# A nanobody against a PaaI family thioesterase: single swaps and their computed effects

The most distinctive feature of this site is a pair of neighboring aspartates on an exposed loop of the target, a concentrated patch of negative charge beside an otherwise largely greasy surface. The target is a PaaI family thioesterase from Alloalcanivorax, a member of a family of enzymes that cleave thioester bonds. The binder is a nanobody, a single antibody domain that reaches its target mainly through three loops, CDR1, CDR2 and CDR3.

Target sequence: MGQFDRIAEMMTPPFLRLLGVETVSIESGRVVSRLPVREALHQQNGYVHAGAVGTLADHTAGAAAGTLLDDAHMPLTAEYKVNMLRPALGVALVCEATVLKAGRALTVAESEVFAEDEQGQRKLIAKATVTLAIVPVR

Starting nanobody sequence: DVQLVESGGGVVQPGGSLRLSCVASGYNVKYGPFGWYRQAPGKEREKVAHIIVSGKTEYADSAKGRFTISRDESKNTVYLQMNSLRPEDTAAYYCRAVDLFLRLFYWGQGTLVTVSS

Predicted complex (target, then binder):
Amino acid sequence: MGQFDRIAEMMTPPFLRLLGVETVSIESGRVVSRLPVREALHQQNGYVHAGAVGTLADHTAGAAAGTLLDDAHMPLTAEYKVNMLRPALGVALVCEATVLKAGRALTVAESEVFAEDEQGQRKLIAKATVTLAIVPVR
Amino acid sequence: DVQLVESGGGVVQPGGSLRLSCVASGYNVKYGPFGWYRQAPGKEREKVAHIIVSGKTEYADSAKGRFTISRDESKNTVYLQMNSLRPEDTAAYYCRAVDLFLRLFYWGQGTLVTVSS
């Protein structure tokens, strides 16, 4: 997790790789990701830690915004709000992010996070609205 | 690990054509934008063309109408078709990929294009 690093190449993937986030699909304006649940991701009561849920929602939304950009621009999160709706219990989390509005300077996207059980059934556990600033990549 | 390998460069007479290939491994070419860049000796690297996730393309003014970027998902390859080549197109050509989810940028090692009579 890059603290004050504002360069995209330096905000790079070790944290997402540490969490184990996987890409399921990428389409213009829409990205689906998956986070297999493991013990290291739990908080003390056995639910997936809210920080992991928030990270999944934020990064998936950023990727969705990025699908509308060329290789010389990138999205940076300006803000996001996450509503935790249900306990994060399951074998994996699945996040579906969709661009709601793409402006020249700002893109707004929405993430829905689901917990998936062993039978593949999904429950909505969190929803986020994410505002992304569009900046050049040097 | 992601690797991009360019090929298809060479020596060609003015007015000729070449097709450059950028074969990706460890990365699915449909999952991010690609750009082709070139760098002539003594000059800064410049973008020639790009293709985004939707398939929409854009070109530098110097390439418009002569070059075509395309993507073949079945071969995991991005192409640059270069027609009506001119001596000023002489450069090393590089492909660049972006992994949108990991926010990583990758460069190939380049392929040389020489346009001379």
């Amino acid at each position: 997790m890059g603290q004050f690093d504002r360069i995209a190449e330096m905000m790079t993937p070790p944290f997402l790789r540490l969490l184990g986030v996987e890409t399921v699909s990428i389409e213009s304006g829409r990205v689906v990701s998956r986070l297999p649940v493991r013990e290291a991701l739990h908080q003390q009561n056995g639910y997936v830690h809210a920080g992991a849920v928030g990270t999944l929602a934020d990064h998936t939304a950023g990727a969705a915004a990025g699908t509308l950009l060329d290789d010389a621009h990138m999205p940076l999160t300006a803000e996001y709000k996450v509503n935790m709706l249900r306990p994060a219990l399951g074998v994996a989390l699945v996040c579906e992010a969709t661009v709601l509005k793409a402006g020249r300077a700002l893109t707004v996207a929405e993430s829905e996070v689901f917990a998936e059980d062993e039978q593949g059934q999904r429950k909505l556990i969190a929803k986020a609205t994410v505002t992304l600033a569009i900046v050049p990549v040097r | 690990d992601v690797q991009l390998v360019e090929s298809g460069g060479g020596v060609v007479q003015p007015g000729g054509s070449l097709r450059l290939s950028c074969v990706a491994s460890g990365y699915n070419v449909k999952y991010g934008p690609f750009g082709w860049y070139r760098q002539a000796p003594g000059k800064e690297r410049e973008k020639v063309a790009h293709i985004i996730v939707s398939g929409k393309t854009e070109y530098a003014d110097s390439a418009k109408g002569r070059f075509t970027i395309s993507r073949d998902e079945s071969k995991n390859t991005v192409y640059l078709q270069m027609n009506s080549l001119r001596p000023e197109d002489t450069a090393a050509y590089y492909c660049r990929a972006v992994d949108l989810f990991l926010r990583l940028f990758y460069w190939g090692q380049g392929t040389l294009v020489t346009v001379s009579s």

Binder residues are numbered sequentially along the chain shown, not by an antibody scheme. Structures and outcomes alike are computed: a prediction model builds each complex and scores its interface, and no experiment stands behind any effect described here.

The aspartates are D70 and D71 of the target. In the starting model, R96 in the binder's CDR3 forms a salt bridge with D71 and also hydrogen-bonds to its backbone. Framework residue K47 forms salt bridges with both aspartates, and framework residue Y37 hydrogen-bonds to D71. P33 in CDR1, with H50 and I52 in CDR2, lies against the same loop.

The rest of the interface is mostly nonpolar. L100 and F101 in CDR3 cover the target helix that includes A63, G66 and T67, and F101 also reaches V21 and S33. Y31 in CDR1 sits on strand residue I26. F105, late in CDR3, meets E9 and V137. Each mutant below is compared with the current lead, which at first is the starting design.

## E to G at position 58

This mutant carries a swap from E to G at position 58, in CDR2, and it is favored by the calculation. It becomes the current lead. Neither the old glutamate nor the new glycine has a steady contact with the target, so the contacts do not explain the gain. One possible inference is that removing a negative charge suits a binder facing an acidic loop, but nothing in the model confirms it.

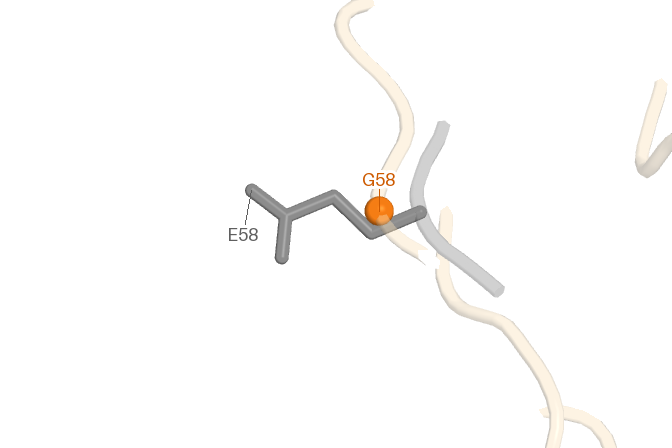
E to G at position 58, with the old side chain gray, the new residue orange and blue reserved for target residues, none of which is close enough to be drawn. Dashes in these pictures mark polar contacts in a single prediction; the discussion ignores those that don't recur across predictions.

## H to L at position 50

Here H gives way to L at position 50, in CDR2, and the mutant is strongly disfavored by the calculation. The current lead keeps H50. Both side chains rest against the target's D70, so the contact itself survives, while L104 elsewhere in the binder loses its packing on T12. A likely reason is polarity: histidine can interact favorably with an aspartate, and leucine offers it only a nonpolar surface.

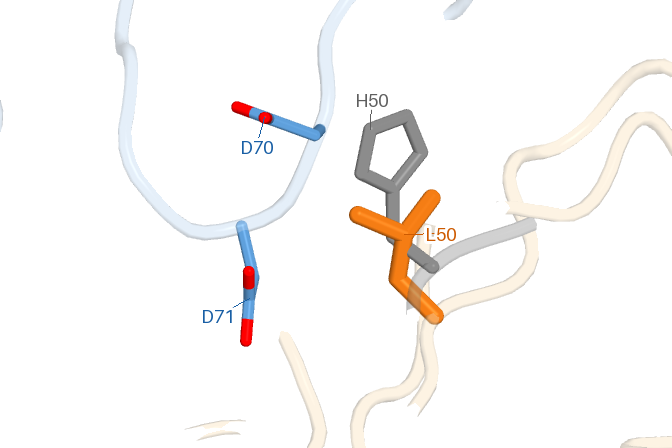
H to L at position 50, shown with target residues D70 and D71.

## Y to W at position 31

The swap at position 31, in CDR1, is Y to W, and the resulting mutant is favored by the calculation. It is the new current lead. Y31 packs on I26 of the target. W31 keeps that contact and adds T23, on the same stretch of strand. The larger aromatic surface probably helps by covering more of the strand.

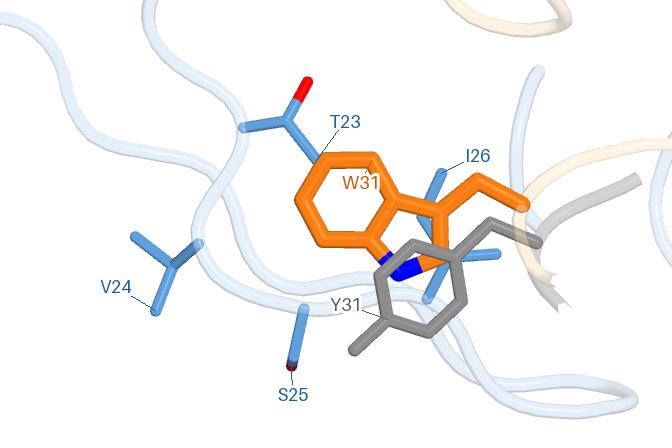
Y to W at position 31, shown with target residues T23, V24, S25 and I26.

## R to W at position 103

At position 103, in CDR3, R is replaced by W, a swap that is neither favored nor disfavored by the calculation. The lead is unchanged. R103 hydrogen-bonds through its side chain to the backbone of P75 on the target. W103 gives up that bond and packs on G66, M74 and P75 instead. Elsewhere W107 gains a contact with F4, while F101 loses one with L16. The broad nonpolar surface of tryptophan plausibly makes up for the lost hydrogen bond.

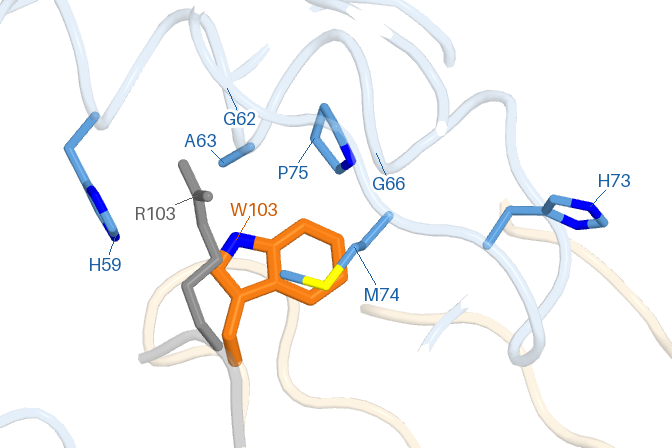
R to W at position 103, shown with target residues H59, G62, A63, G66, H73, M74 and P75.

## S to P at position 54

With S changed to P at position 54, in CDR2, the mutant is strongly disfavored by the calculation, and S54 stays in the lead. The serine only grazes the target's S28, whereas the proline packs against it. The neighboring V53, however, loses its contact with E27. The added contact clearly does not pay for the change. Proline restricts the backbone, so a disturbed CDR2 loop is a reasonable inference, though the contacts alone do not prove it.

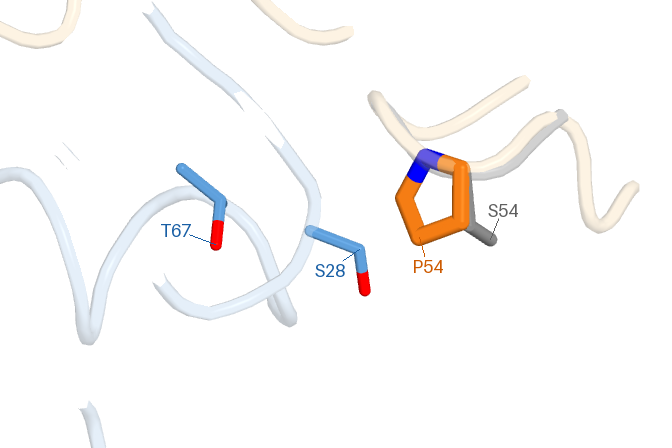
S to P at position 54, shown with target residues S28 and T67.

## R to I at position 96

The next mutant has I in place of R at position 96, in CDR3, and is strongly disfavored by the calculation. R96 remains in the lead. Before the swap, the arginine forms a salt bridge with D71 and hydrogen-bonds to that residue's backbone. Afterwards, I96 has no steady target contact and the whole binder settles into a different pose. P33 leaves D70 and D71 for F4, Y37 loses its hydrogen bond to D71, and W31 picks up V24 and S25. The simplest explanation is loss of charge: isoleucine cannot pair with an aspartate, and the predicted grip on the acidic loop goes with it.

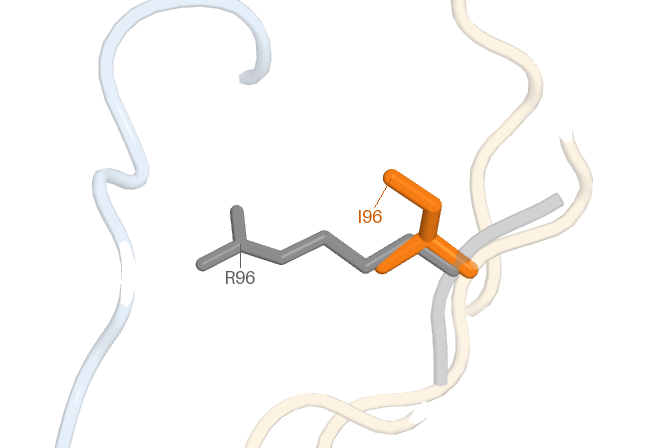
R to I at position 96, with the old binder laid onto the new pose and no target residue close enough to be drawn.

## Y to Q at position 106

Replacing Y with Q at position 106, near the end of CDR3, gives a mutant that is disfavored by the calculation. The lead keeps its tyrosine. Y106 has no steady contact with the target, and Q106 makes only a marginal one with M10. The contacts therefore do not account for the loss. The tyrosine may matter within the nanobody itself, since an aromatic ring can support a loop from behind, but that remains a guess.

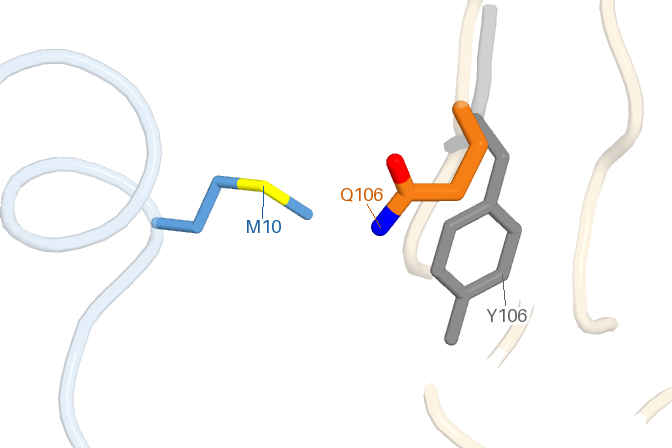
Y to Q at position 106, shown with target residue M10.

## R to S at position 103

Position 103 in CDR3 now changes from R to S, and this mutant is disfavored by the calculation. R103 is retained. The arginine's hydrogen bond to the backbone of P75 disappears, and S103 has no more than a faint contact with M11. Size offers a consistent reading: serine is too short to replace what arginine does here, while the bulky tryptophan tried at this position finds packing of its own.

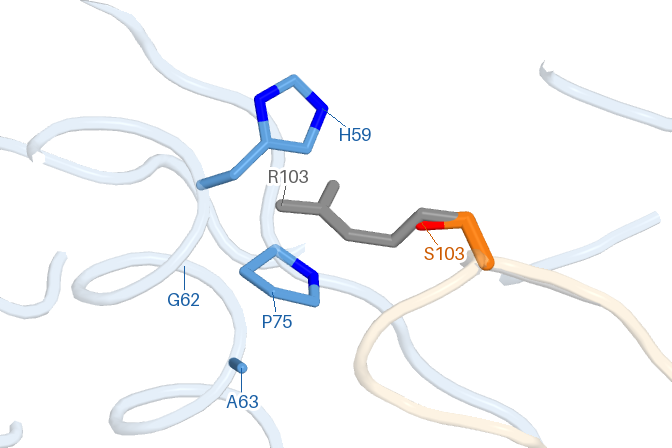
R to S at position 103, shown with target residues H59, G62, A63 and P75.

## F to L at position 101

This mutant has L instead of F at position 101, in the middle of CDR3, and is favored by the calculation. It takes over as the current lead. F101 packs on L16, V21, V31, S33, T60 and A63 of the target. L101 holds most of that pocket, giving up V31 and T60 and gaining T23 and H59. Around it, W31 gains V24, V53 gains I26 and L104 gains P14. A smaller nonpolar side chain probably fits the pocket well enough to let its neighbors settle closer.

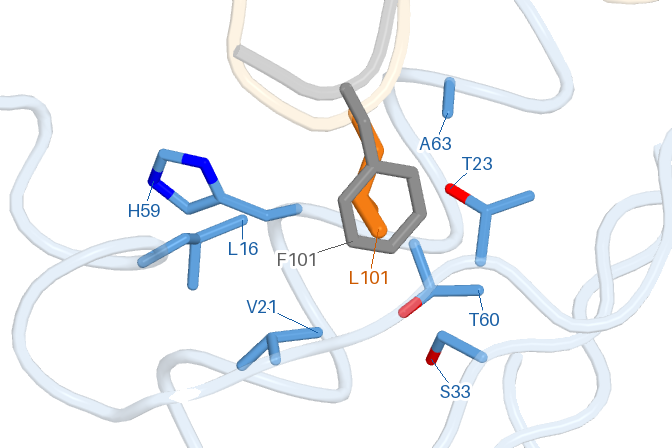
F to L at position 101, shown with target residues L16, V21, T23, S33, H59, T60 and A63.

## W to Y at position 31

Position 31 in CDR1 returns from W to Y, now alongside L101, and the calculation neither favors nor disfavors the change. W31 stays in the lead. The tryptophan packs on T23, V24, S25 and I26, and the tyrosine keeps only T23 and I26. L101 also loses its contact with H59. Either aromatic ring appears able to cover the core of this strand, so the benefit of tryptophan seen earlier seems to depend on the rest of the interface.

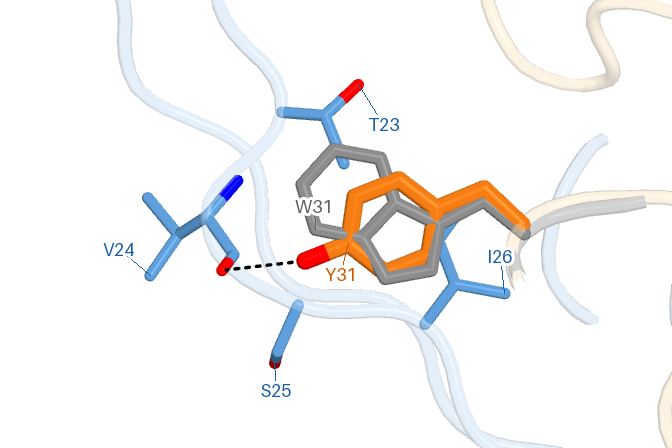
W to Y at position 31, shown with target residues T23, V24, S25 and I26.

## L to F at position 104

An L to F swap at position 104, in CDR3, is level with the current lead by the calculation, and the lead stands. L104 packs on P14 of the target, while F104 turns to E9. W31 loses its contact with V24. One nonpolar contact is exchanged for another, which suggests that this part of the surface does not demand a particular shape.

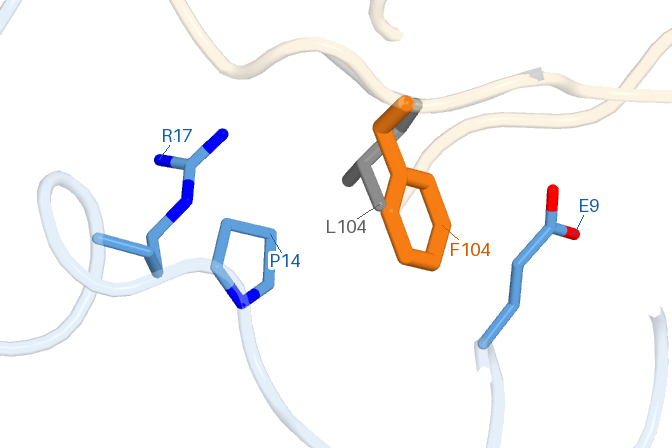
L to F at position 104, shown with target residues E9, P14 and R17.

## L to V at position 102

The mutant with V for L at position 102, in CDR3, is also neither favored nor disfavored. L102 is kept. The leucine packs on L16 and R17 of the target, and the shorter valine packs on P14 instead. W31 loses V24 and L101 loses H59. Because valine is still nonpolar, it probably finds an adequate substitute contact despite its smaller size.

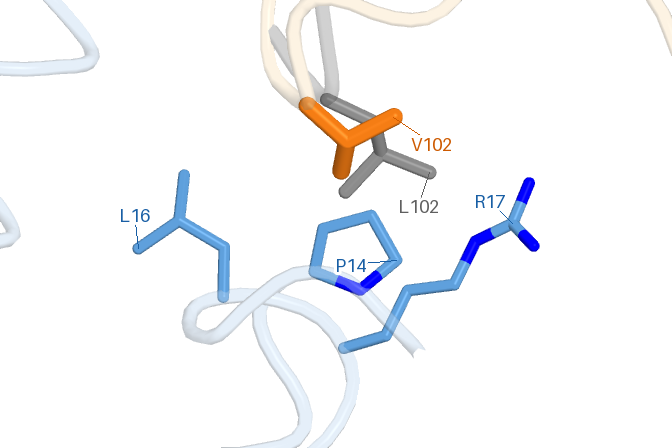
L to V at position 102, shown with target residues P14, L16 and R17.

## R to K at position 103

At position 103 in CDR3, K replaces R, and the calculation sees no real difference. The arginine stays. In this lead R103 makes only light contacts, with H59, G62, M74, P75 and T77. K103 keeps similarly light ones with H59, M74 and P75. Both side chains are long and positively charged, which is reason enough to expect them to behave alike.

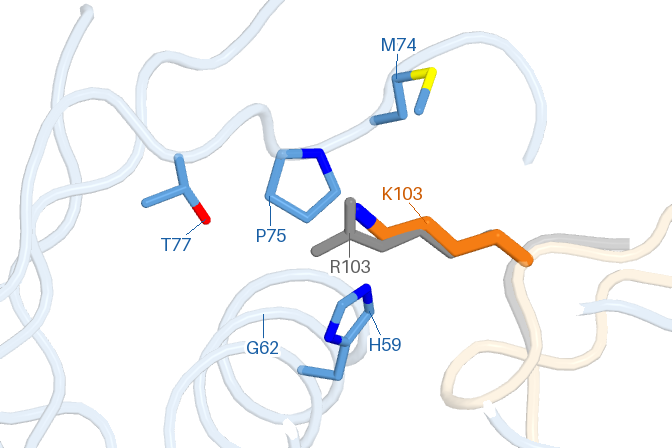
R to K at position 103, shown with target residues H59, G62, M74, P75 and T77.

## F to Y at position 34

Changing F to Y at position 34, in CDR1, leaves the mutant on a par with the lead, which does not change. F34 lies at the edge of the interface with only a slight contact to D71, and Y34 has the same slight contact. The added hydroxyl gains no visible partner on the target, which fits the flat result.

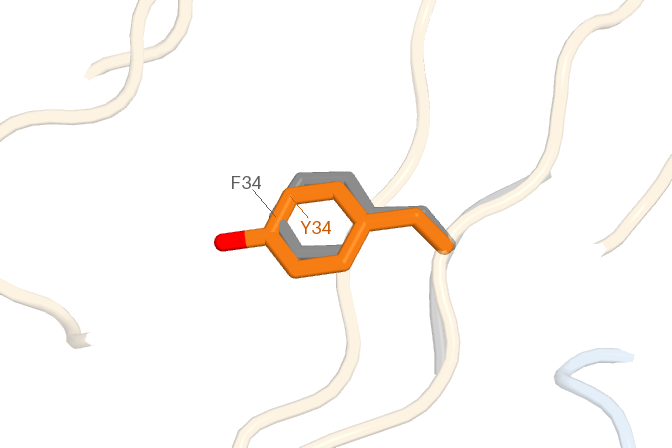
F to Y at position 34, with no target residue close enough to be drawn.

## F to I at position 34

With I rather than F at position 34, the mutant is again neither favored nor disfavored by the calculation, and F34 is retained. The faint contact with D71 disappears and nothing replaces it. So little rests on this side chain at the interface that losing its aromatic ring has no predicted cost.

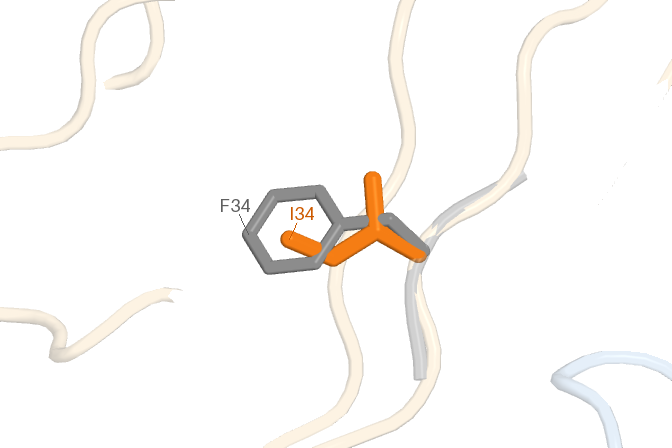
F to I at position 34, with no target residue close enough to be drawn.

## G to N at position 35

A swap from G to N at position 35, at the end of CDR1, yields a mutant strongly disfavored by the calculation. The lead keeps its glycine. G35 only brushes D71, whereas N35 forms a hydrogen bond with it, and K47 gains packing on the same residue. Yet P33 loses its contacts with both D70 and D71, and W31 loses V24. The likeliest reading is that a side chain where there was none crowds the loop, and the new hydrogen bond does not compensate.

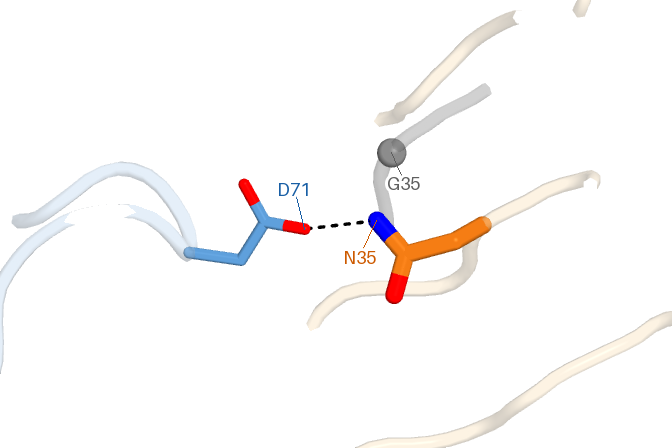
G to N at position 35, shown with target residue D71.

## L to K at position 104

Position 104 in CDR3 changes from L to K, and the mutant is level with the lead by the calculation. L104 stays. The leucine's packing on P14 gives way to a weak contact between K104 and R17. L101 loses L16 and L102 loses R17. Bringing one positive charge near another has no obvious appeal, so the flat result suggests that position 104 contributes little to the predicted interface.

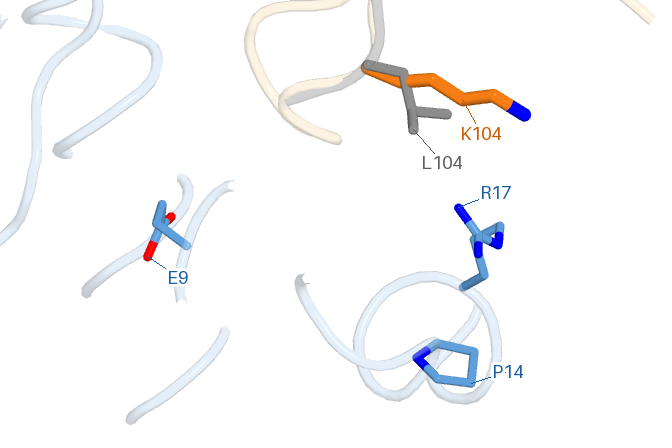
L to K at position 104, shown with target residues E9, P14 and R17.

## L to A at position 101

The L to A mutant at position 101, in CDR3, is strongly disfavored by the calculation, and L101 remains. The leucine packs on L16, V21, T23, S33, H59 and A63, but the alanine reaches only T23. Neighbors rearrange: L100 gains I26 but loses A63, R103 gains G62, and L104 gains T12. W31 loses V24 and V53 loses I26. Alanine is probably too small to fill the pocket, and the new contacts around it do not make good the loss.

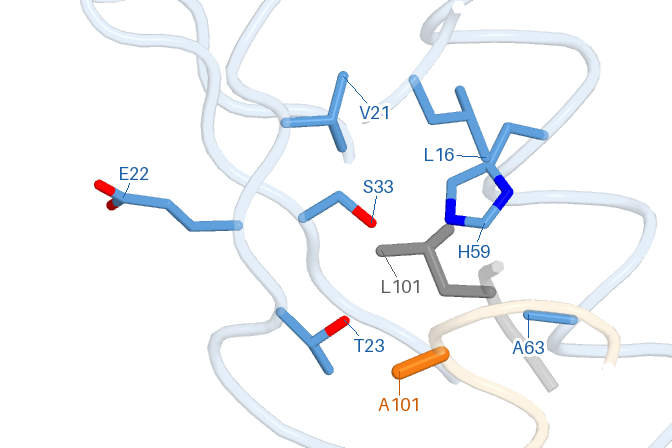
L to A at position 101, shown with target residues L16, V21, E22, T23, S33, H59 and A63.

## The final design

The overall best is the lead that carries G58, W31 and L101. It is strongly favored by the calculation over the starting design, and its predicted interface is confident. That confidence belongs to the model, and whether the nanobody really binds is unknown.

Final nanobody sequence: DVQLVESGGGVVQPGGSLRLSCVASGYNVKWGPFGWYRQAPGKEREKVAHIIVSGKTGYADSAKGRFTISRDESKNTVYLQMNSLRPEDTAAYYCRAVDLLLRLFYWGQGTLVTVSS

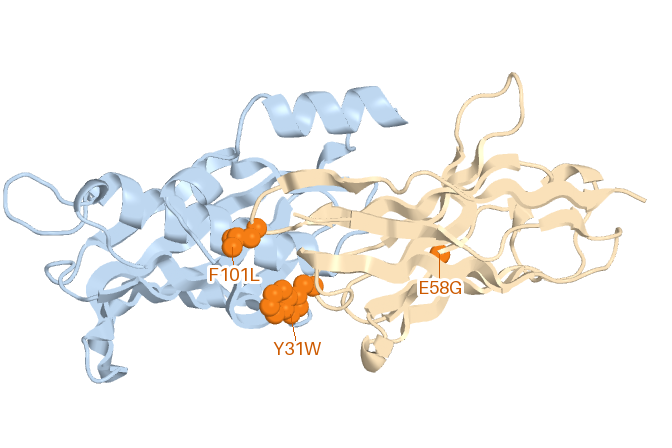
The whole final complex, with the target pale blue, the binder pale orange and the side chains that differ from the start shown as orange spheres.

## What this target wants from a binder

The predictions favor a binder that answers the acidic loop with positive charge. R96 is the clearest case: it pairs with D71, and replacing it with isoleucine costs both the salt bridge and the pose. K47 and Y37 also engage this loop in the final model, though neither is tested by a swap. Next to them, H50 is favored over leucine against D70, which suggests that a polar side chain matters there even when packing is preserved.

The second need is a nonpolar side chain of the right size at position 101, facing L16, V21, T23, S33, H59 and A63. Leucine is favored over phenylalanine, and alanine is strongly disfavored. At position 31 an aromatic residue suits the strand from T23 to I26. Tryptophan is favored over tyrosine in one background and level with it in another, so the choice between them stays open.

Position 103 accepts arginine, lysine or tryptophan, but serine is disfavored, which points to a side chain with reach. Positions 34, 102 and 104 tolerate every swap tried, and they look like places to adjust other properties at little predicted cost.

The predictions also warn against disturbing the loops that present these residues. Proline at position 54 and asparagine at position 35 are both strongly disfavored even though each gains a contact, so a new contact is not by itself a sign of a better design. Two effects remain unexplained by contacts: the gain from glycine at position 58 and the loss from glutamine at position 106. Both are best treated as observations about this model rather than as rules.